Student: The target is AF_2093, an uncharacterized protein from Archaeoglobus fulgidus. Its site combines helices, strands and loops, and the binder is an antibody Fv, numbered sequentially along each chain.

Target: MDVEIVEELSKMLAGRKAVTEEEIRRKAIRCALKIMGARLVGIDAELIEDVTCSLIDCPITLKSLHFSEKVKIGDVLFYHPHVIKPEKEDFEQAYFEYKQSKKFLDAFDIMREVTDRFFEGYEAEGRYMRKYTKDGRNYYAFFSTIDDTFEDVDIHLRMVDEVDGDYVVIVPTENELNPFLKFFKQYSEDAKRAGLKIWVVNPDEKTIDPFIGYPKDFRLLKGFKN

Starting design: VH: EVQLVESGGGLVKPGGSLRLSCAASGFTFSFYWMSWVRQAPGKGLEWVGRIKSKEDGGTTDYAAPVKGRFTISRDDSKNTLYLQMNSLKTEDTAVYYCTTGYDFSRGWPLDYWGQGTLVTVSS VL: DIVMTQSPDSLAVSLGERATINCKSSQSVLYSSDNKNYLAWYQQKPGQPPKLLMYWASYRESGVPDRFSGSGSGAEFTLTISSLQAEDVAIYYCQQYYSTYTFGGGTKVEIK

Structure prediction before any mutation:
């Protein structure tokens, strides 16, 4: 289980000479979704910590990348493999990924708070995929970014059929509309046809709005007004 | 291959205006902070100003001698950096370089430079 | 503003000999969090734009010959050309990038 996630994460990071812990953590959550699907509801933060640690300090498989060396640039800590000396361009790529990862991680608790409020009265379970249950109806919420959702669209389309209930991806707002327009142009018809829902949280205003798909239970529509 | 090509330089009278352009290629322009640096004939290098990427807020910073007179802008769809120079003075006579350095939390040196374009401010 | 002072203004060195250029900043450019000096060196040949040689005081940019080395920390820095070649005739600038950018006045290196 941990080994399979670590090996998938190592494939995702293949060829990278510099990374941050934040990127590893963000991508570990995505790999865990790919490998575990709906069972991710039972996963706590400790599994993601263990997977992250295995790439930095404690390898658990021979197929794992091992980013054992540290370099601090400004206020950001980078990791790289022991025998590899990263070039300037490698740090540029890692810093770009760091900014994306930090945006997600900083917004995560707020997105969960807003989503919990939207599903007031539901029993909530799980962290990175959060299951909301009321009167036998289930909603599975996975927290991501719109850019990661674009990259992972096939996994999310699979999840719609895999879960016992409705599946929704929760993403934060972006500084620009372009990532949402890109997703809409390329995948909105496929997402609508499959029943994939994507809702957007504004972390500053603490609002949630539909981007793709509405809940089938019309009583939930009031939650989008606040 | 990274390329930065400045254009729009020329002769202008004091108090006049001029707009410089910098065409960028060979890298993902929208991810980079961009700067203007100038060099008066026979003199040293002087940083003029900088514009951040849109992801980092798109804000500008200027050196004191040009603040209020110069405006830096960018068009990411055309991979082009601009410098609008107003209220020009003879002291602004220089070769103007387009340059870039990606800022890692604190800063990165200016690692790519164009060939420059000459601006002459004279009566 | 951090003022950068270079010395000497010009330097004449025989082929194959050592050239030494000094740079002093009005404030420390050492960032304690990463323990790096935010100091760069540039080479500018006649009719050409500047070219980055060194960053973080002592790190050599890709493609720069091993004869170029940088040293120093805090507020005092040195660029050394261990064995001057004909193609090294240029003006050399130090630059801080700790807080915005400031360049030194330049040092012209010539062959004697």

Tutor: Every verdict on binding here is a prediction from a modeled interface, so structures and outcomes alike are computed, not measured. Each trial is compared with the working design, the best so far.

Student: The first trial puts leucine in place of heavy-chain Phe31, tyrosine in place of Trp108 and tryptophan in place of Asp111, with light-chain glutamine in place of Lys36 and tyrosine in place of Glu61. What happens?

Tutor: Phe31 rests on target Phe96, and Lys36 grazes the strand around Lys72. Trp108 lies against target Lys88, with which Asp111 and Glu61 form salt bridges. Predicted affinity decreases sharply. No reliable pose emerges, perhaps because Lys88 loses its partners.

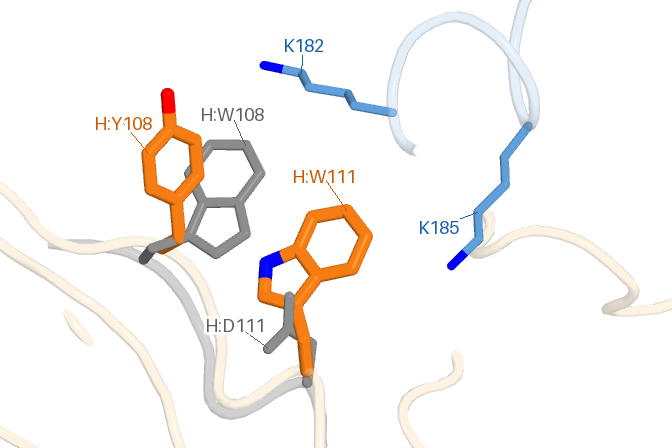
Heavy-chain Trp111 and Tyr108 appear with target Lys182 and Lys185, the old binder overlaid on the new pose, with old side chains gray, new ones orange and target residues blue. In every panel, a dashed line is a polar contact in that particular model; only those that persist from model to model count as bonds in the text.

Student: What about tryptophan in place of heavy-chain Tyr102, with light-chain threonine in place of Tyr59 and leucine in place of Arg60?

Tutor: Only Tyr102 has steady contacts, against target Glu92 and Tyr95. The variant scores level with the working design and is set aside. Tryptophan still meets Tyr95, so another aromatic ring seems tolerable.

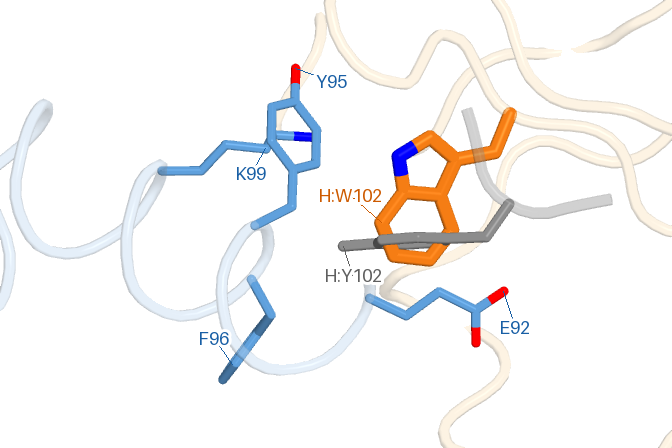
Tryptophan in place of heavy-chain Tyr102 is shown with target Glu92, Tyr95, Phe96 and Lys99.

Student: And arginine in place of heavy-chain Tyr102, glutamine in place of Arg106, and tryptophan in place of light-chain Lys36?

Tutor: Tyr102 lies on the target helix, Arg106 touches target Gly74, and Lys36 skims the strand. By the model, this variant is far less likely to bind. Its pose is too uncertain for contacts to explain why.

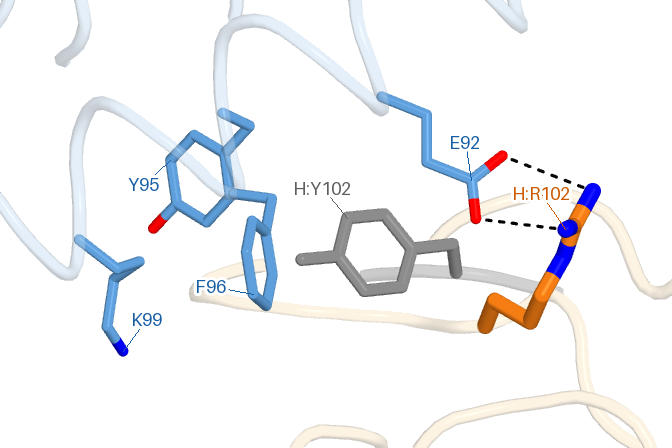
Arginine in place of heavy-chain Tyr102 is shown with target Glu92, Tyr95, Phe96 and Lys99.

Student: Next is arginine in place of heavy-chain Ser30, with light-chain glutamate in place of Asn35, threonine in place of Tyr59, leucine in place of Arg60 and arginine in place of Ser62.

Tutor: None of the old residues touches the target steadily. The set is predicted to stabilize the complex and is carried forward. Arg62 forms salt bridges with target Glu87 and Glu89, Arg30 brushes Glu176, and light-chain Lys36 settles against target Ile73. Charge pairing plausibly helps, though no replacement is isolated.

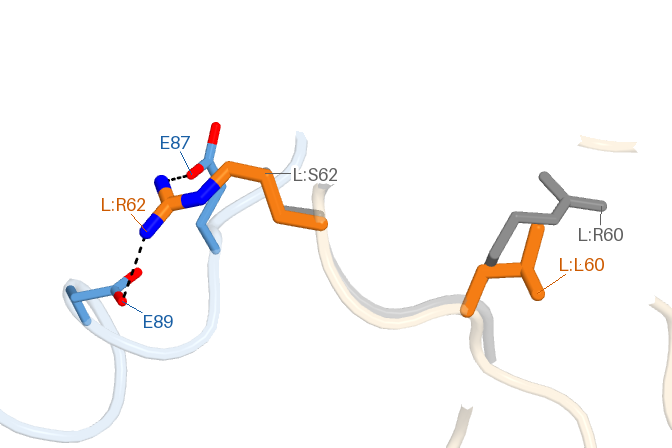
The new light-chain Arg62 and Leu60 appear with target Glu87 and Glu89.

Student: What of isoleucine in place of heavy-chain Thr28 and lysine in place of light-chain Arg62?

Tutor: Thr28 has no steady contact, while Arg62 pairs with those glutamates. The result scores far below the working design. Neither new residue holds the target. The lost salt bridges may matter, but Ile28 could also be responsible.

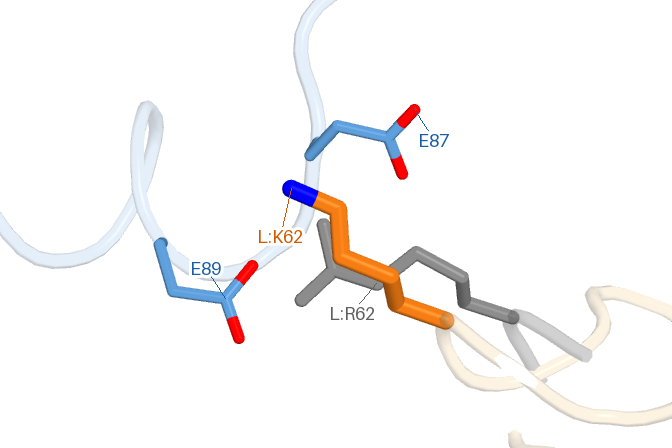
Lysine in place of light-chain Arg62 is shown with target Glu87 and Glu89.

Student: And asparagine in place of both heavy-chain Tyr32 and light-chain Arg62?

Tutor: Tyr32 hydrogen-bonds to target Glu92, and Arg62 bridges Glu87 and Glu89. Predicted affinity decreases. Asn32 loses contact, and Asn62 offers only a hydrogen bond to Glu87. Asparagine probably lacks the reach of tyrosine and the attraction of a positive charge.

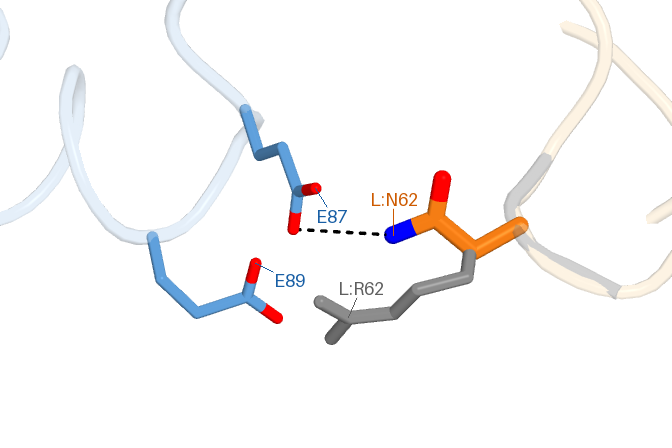
Asparagine in place of light-chain Arg62 is shown with target Glu87 and Glu89.

Student: How about arginine in place of heavy-chain Thr100 and lysine in place of light-chain Arg62?

Tutor: Thr100 has no steady partner, and Arg62 has its glutamates. This pair is more likely to bind, by the model, and both are kept. Arg100 forms a salt bridge with target Glu92 despite nearby Lys88, and Lys62 pairs with Glu87. Heavy-chain Trp108 also gains contact with Glu92, and light-chain Tyr55 with Lys88. So lysine can serve at position 62, and the gain probably comes from engaging the helix more fully.

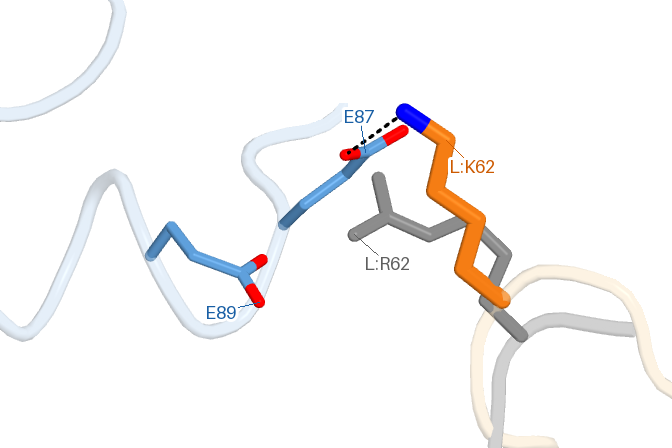
Lysine in place of light-chain Arg62 is shown with target Glu87 and Glu89.

Student: What does threonine in place of heavy-chain Ser105 do?

Tutor: Serine touches target Gly74 and hydrogen-bonds with Tyr95 and the Asp75 backbone. Predicted affinity holds steady, so serine stays. Threonine bonds to the backbone of target Ile73 and Gly74 and leans on Val76 and Tyr95, apparently an even trade.

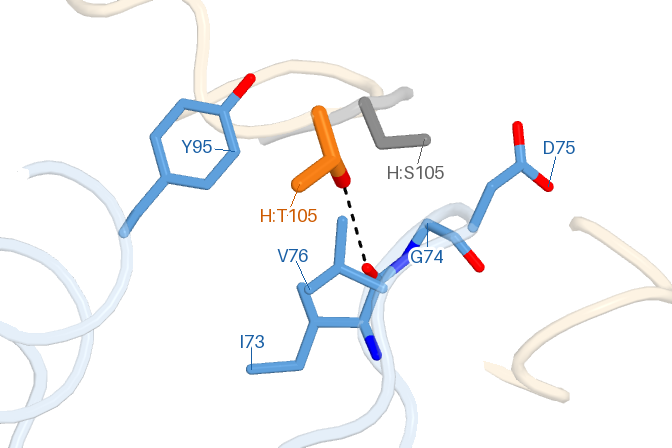
Threonine in place of heavy-chain Ser105 is shown with target Ile73 through Val76 and Tyr95.

Student: Then tyrosine in place of heavy-chain Phe31, aspartate in place of Gly101, and glutamate in place of light-chain Thr59?

Tutor: Only Phe31 has a steady contact, with target Phe96. The variant scores about the same and is not kept. Tyr31 preserves that contact, Asp101 finds none, and Glu59 pairs with target Lys85. Heavy-chain Tyr102 and Phe104 lose some packing, which may offset the new salt bridge.

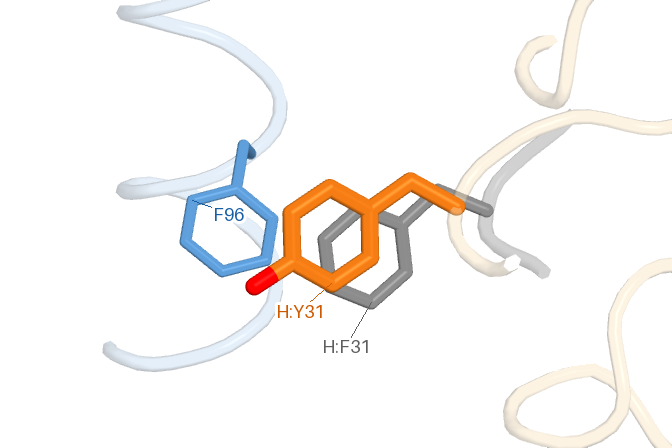
Tyrosine in place of heavy-chain Phe31 is shown with target Phe96.

Student: What about leucine in place of heavy-chain Phe31, asparagine in place of Tyr32, and glutamate in place of light-chain Ser33?

Tutor: Phe31 meets target Phe96, Tyr32 bonds to Glu92, and Ser33 bonds to Lys72, Asp75 and the Gly74 backbone. These replacements are predicted to destabilize the complex. Leu31 still reaches Phe96, but Asn32 and heavy-chain Trp108 let go of Glu92. Glu33 pairs with Lys72 yet sits near Asp75, so repulsion may add to the loss.

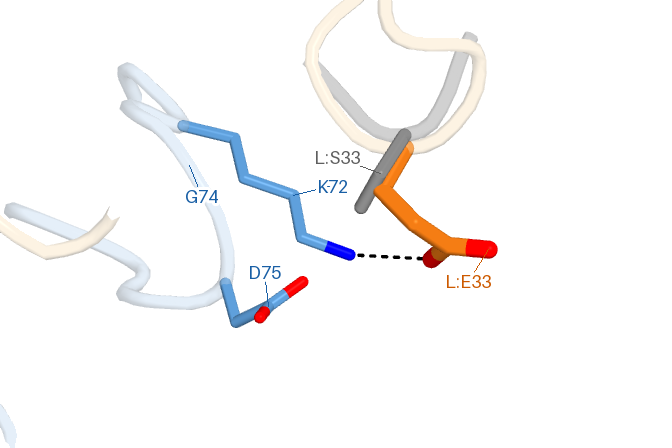
Glutamate in place of light-chain Ser33 is shown with target Lys72, Gly74 and Asp75.

Student: And threonine in place of heavy-chain Arg100, with glutamate in place of light-chain Thr59?

Tutor: Arg100 pairs with target Glu92 near Lys88, while Thr59 has no steady partner. Predicted affinity decreases slightly. Glu59 reaches target Lys85 again, but Thr100 makes no contact and heavy-chain Trp108 loses its packing against Glu92. That suggests the arginine is useful.

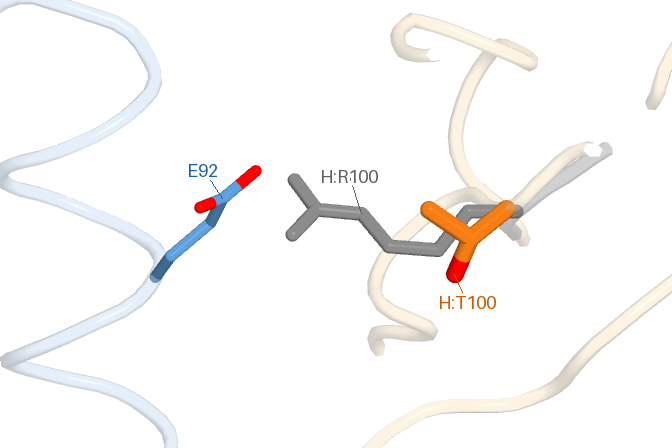
Threonine in place of heavy-chain Arg100 is shown with target Glu92.

Student: Next come tyrosine in place of heavy-chain Phe31 and lysine in place of Arg106, with light-chain arginine in place of Lys36 and glutamate in place of Thr59.

Tutor: Phe31 rests on target Phe96, Arg106 grazes Gly74, Lys36 lies against Ile73, and Thr59 is unpartnered. The combination scores above the working design and succeeds it. Tyr31 and Lys106 keep the old contacts, Arg36 hydrogen-bonds to the backbone of target Lys72, and Glu59 pairs with Lys85. These polar links may help together, but Glu59 has also appeared without any gain.

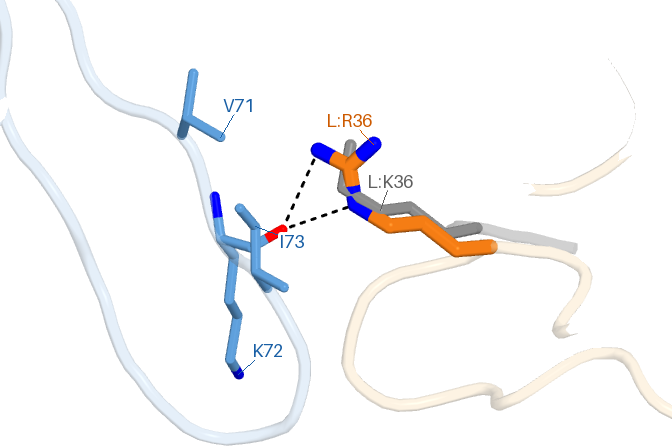
Arginine in place of light-chain Lys36 is shown with target Val71, Lys72 and Ile73.

Student: What of arginine in place of heavy-chain Tyr102 and aspartate in place of light-chain Glu59?

Tutor: Tyr102 lies against target Glu92 and Tyr95 and bonds to the Glu92 backbone, while Glu59 pairs with Lys85. By the model, binding is slightly less likely. Arg102 holds Glu92 but loses Tyr95, and Asp59 loses Lys85, probably because it is shorter.

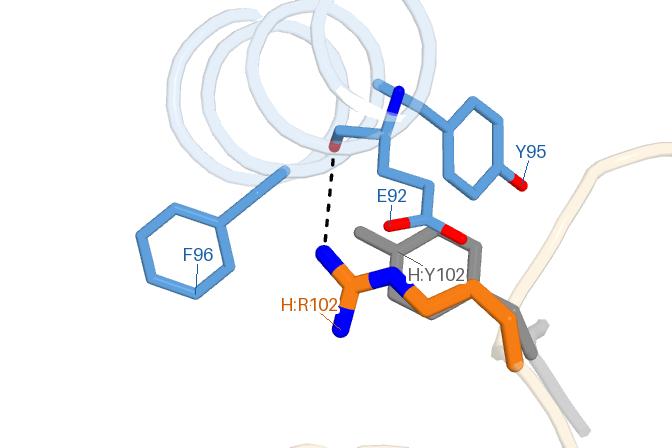
Arginine in place of heavy-chain Tyr102 is shown with target Glu92, Tyr95 and Phe96.

Student: And heavy-chain aspartate in place of Gly101, with phenylalanine in place of Leu110?

Tutor: Neither old residue touches the target steadily. The pair is predicted to destabilize the complex. The new residues make no contact either, but heavy-chain Tyr102 loses target Tyr95 and its bond to Glu92, and heavy-chain Asp103 loses a salt bridge with Lys99. The loop may be shifting.

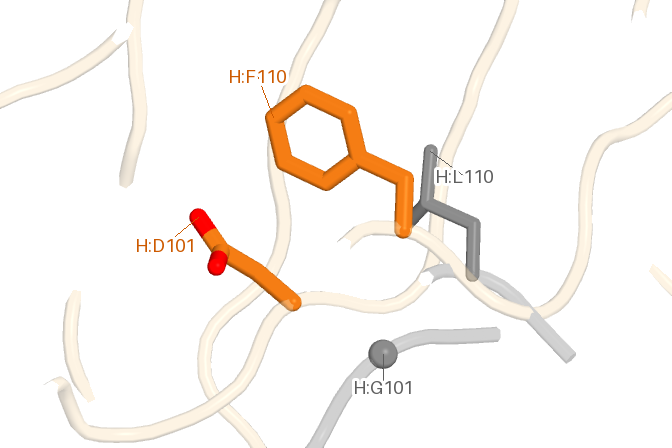
The new heavy-chain Asp101 and Phe110 appear with no target residue close enough to draw.

Student: How about heavy-chain threonine in place of Ser53 and serine in place of Gly101?

Tutor: Both old residues lack steady contacts. Predicted affinity increases slightly, and the pair is kept. Neither new residue engages the target, but heavy-chain Glu55 takes over target Lys99 from Asp56, and heavy-chain Trp108 takes over target Phe91 from Phe104. These exchanges do not clearly explain the gain.

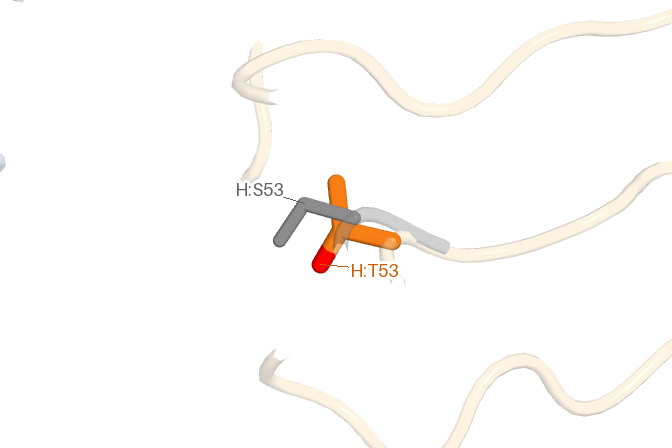
Threonine in place of heavy-chain Ser53 appears with no target residue close enough to draw.

Student: What does tyrosine in place of light-chain Ser33 do?

Tutor: Serine hydrogen-bonds to target Lys72, Gly74 and Asp75. The variant scores level with the working design, which stays. The ring lies against the same residues, so packing seems to compensate for the lost bonds.

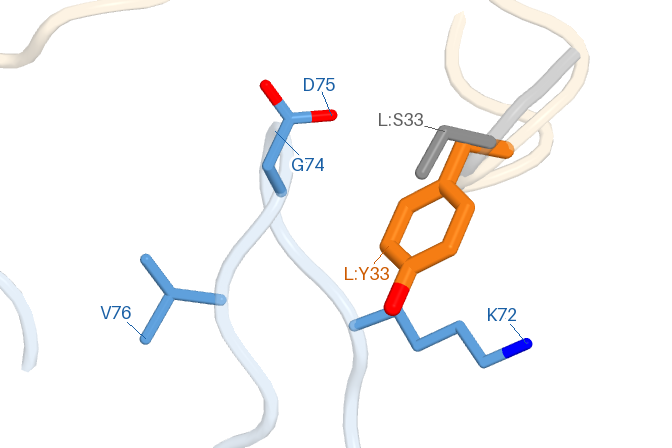
Tyrosine in place of light-chain Ser33 is shown with target Lys72, Gly74, Asp75 and Val76.

Student: And methionine in place of heavy-chain Phe104, with tryptophan in place of light-chain Arg36?

Tutor: Phe104 nestles among target Ile73, Gly74, Phe78 and Tyr95, while Arg36 touches Ile73 and bonds to the Lys72 backbone. Predicted affinity is essentially unchanged, and neither is kept. Met104 meets target Phe91, Glu92 and Tyr95, and Trp36 retains the backbone bond. This patch apparently accepts another hydrophobic shape.

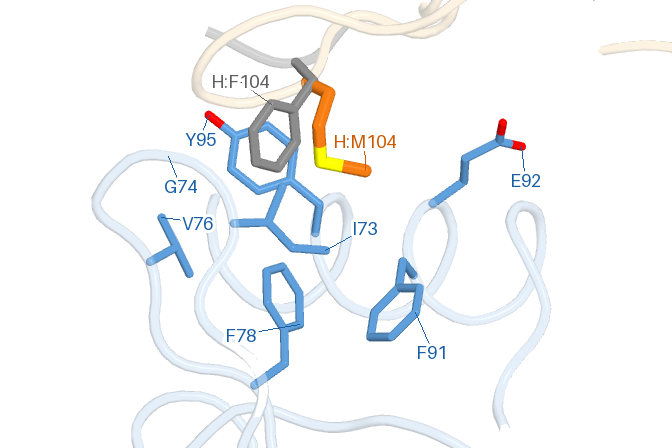
Methionine in place of heavy-chain Phe104 is shown with target Ile73, Phe78, Phe91, Glu92 and Tyr95.

Student: Which design is best overall?

Tutor: The one from the trial that adds heavy-chain Thr53 and Ser101. It also carries heavy-chain Arg30, Tyr31, Arg100 and Lys106, and light-chain Glu35, Arg36, Glu59, Leu60 and Lys62. It scores far above the start, with a confidently predicted interface.

Final design: VH: EVQLVESGGGLVKPGGSLRLSCAASGFTFRYYWMSWVRQAPGKGLEWVGRIKTKEDGGTTDYAAPVKGRFTISRDDSKNTLYLQMNSLKTEDTAVYYCTRSYDFSKGWPLDYWGQGTLVTVSS VL: DIVMTQSPDSLAVSLGERATINCKSSQSVLYSSDERNYLAWYQQKPGQPPKLLMYWASELEKGVPDRFSGSGSGAEFTLTISSLQAEDVAIYYCQQYYSTYTFGGGTKVEIK

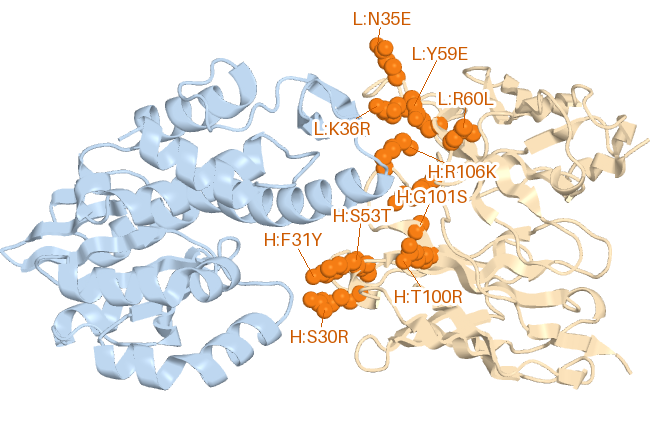
The whole complex shows the target pale blue, the binder pale orange and side chains that differ from the start as orange spheres.

Student: So what does this target want from a binder?

Tutor: The predictions favor large aromatic or hydrophobic side chains at heavy-chain positions 31, 102, 104 and 108, covering target Ile73, Phe78 and the helix from Lys88 to Phe96. Light-chain Tyr31, Ser33, Asp34, Arg36 and Tyr38 supply hydrogen bonds along target Lys72 to Asp75.

Around that core, they favor matched charges with enough reach: light-chain glutamates at 59 and 61 for target Lys85 and Lys88, a positive residue at 62 for Glu87, and heavy-chain acids at 111 for Lys88 and at 55 and 103 for Lys99. Heavy-chain Arg100 also looks helpful, although its bridge to Glu92 is not among the final contacts.

Since most replacements come in groups, the cautions are tentative. The predictions disfavor stripping target Lys88 of its partners, placing an acid beside target Asp75, and shortening heavy-chain Tyr32 to asparagine or light-chain Glu59 to aspartate.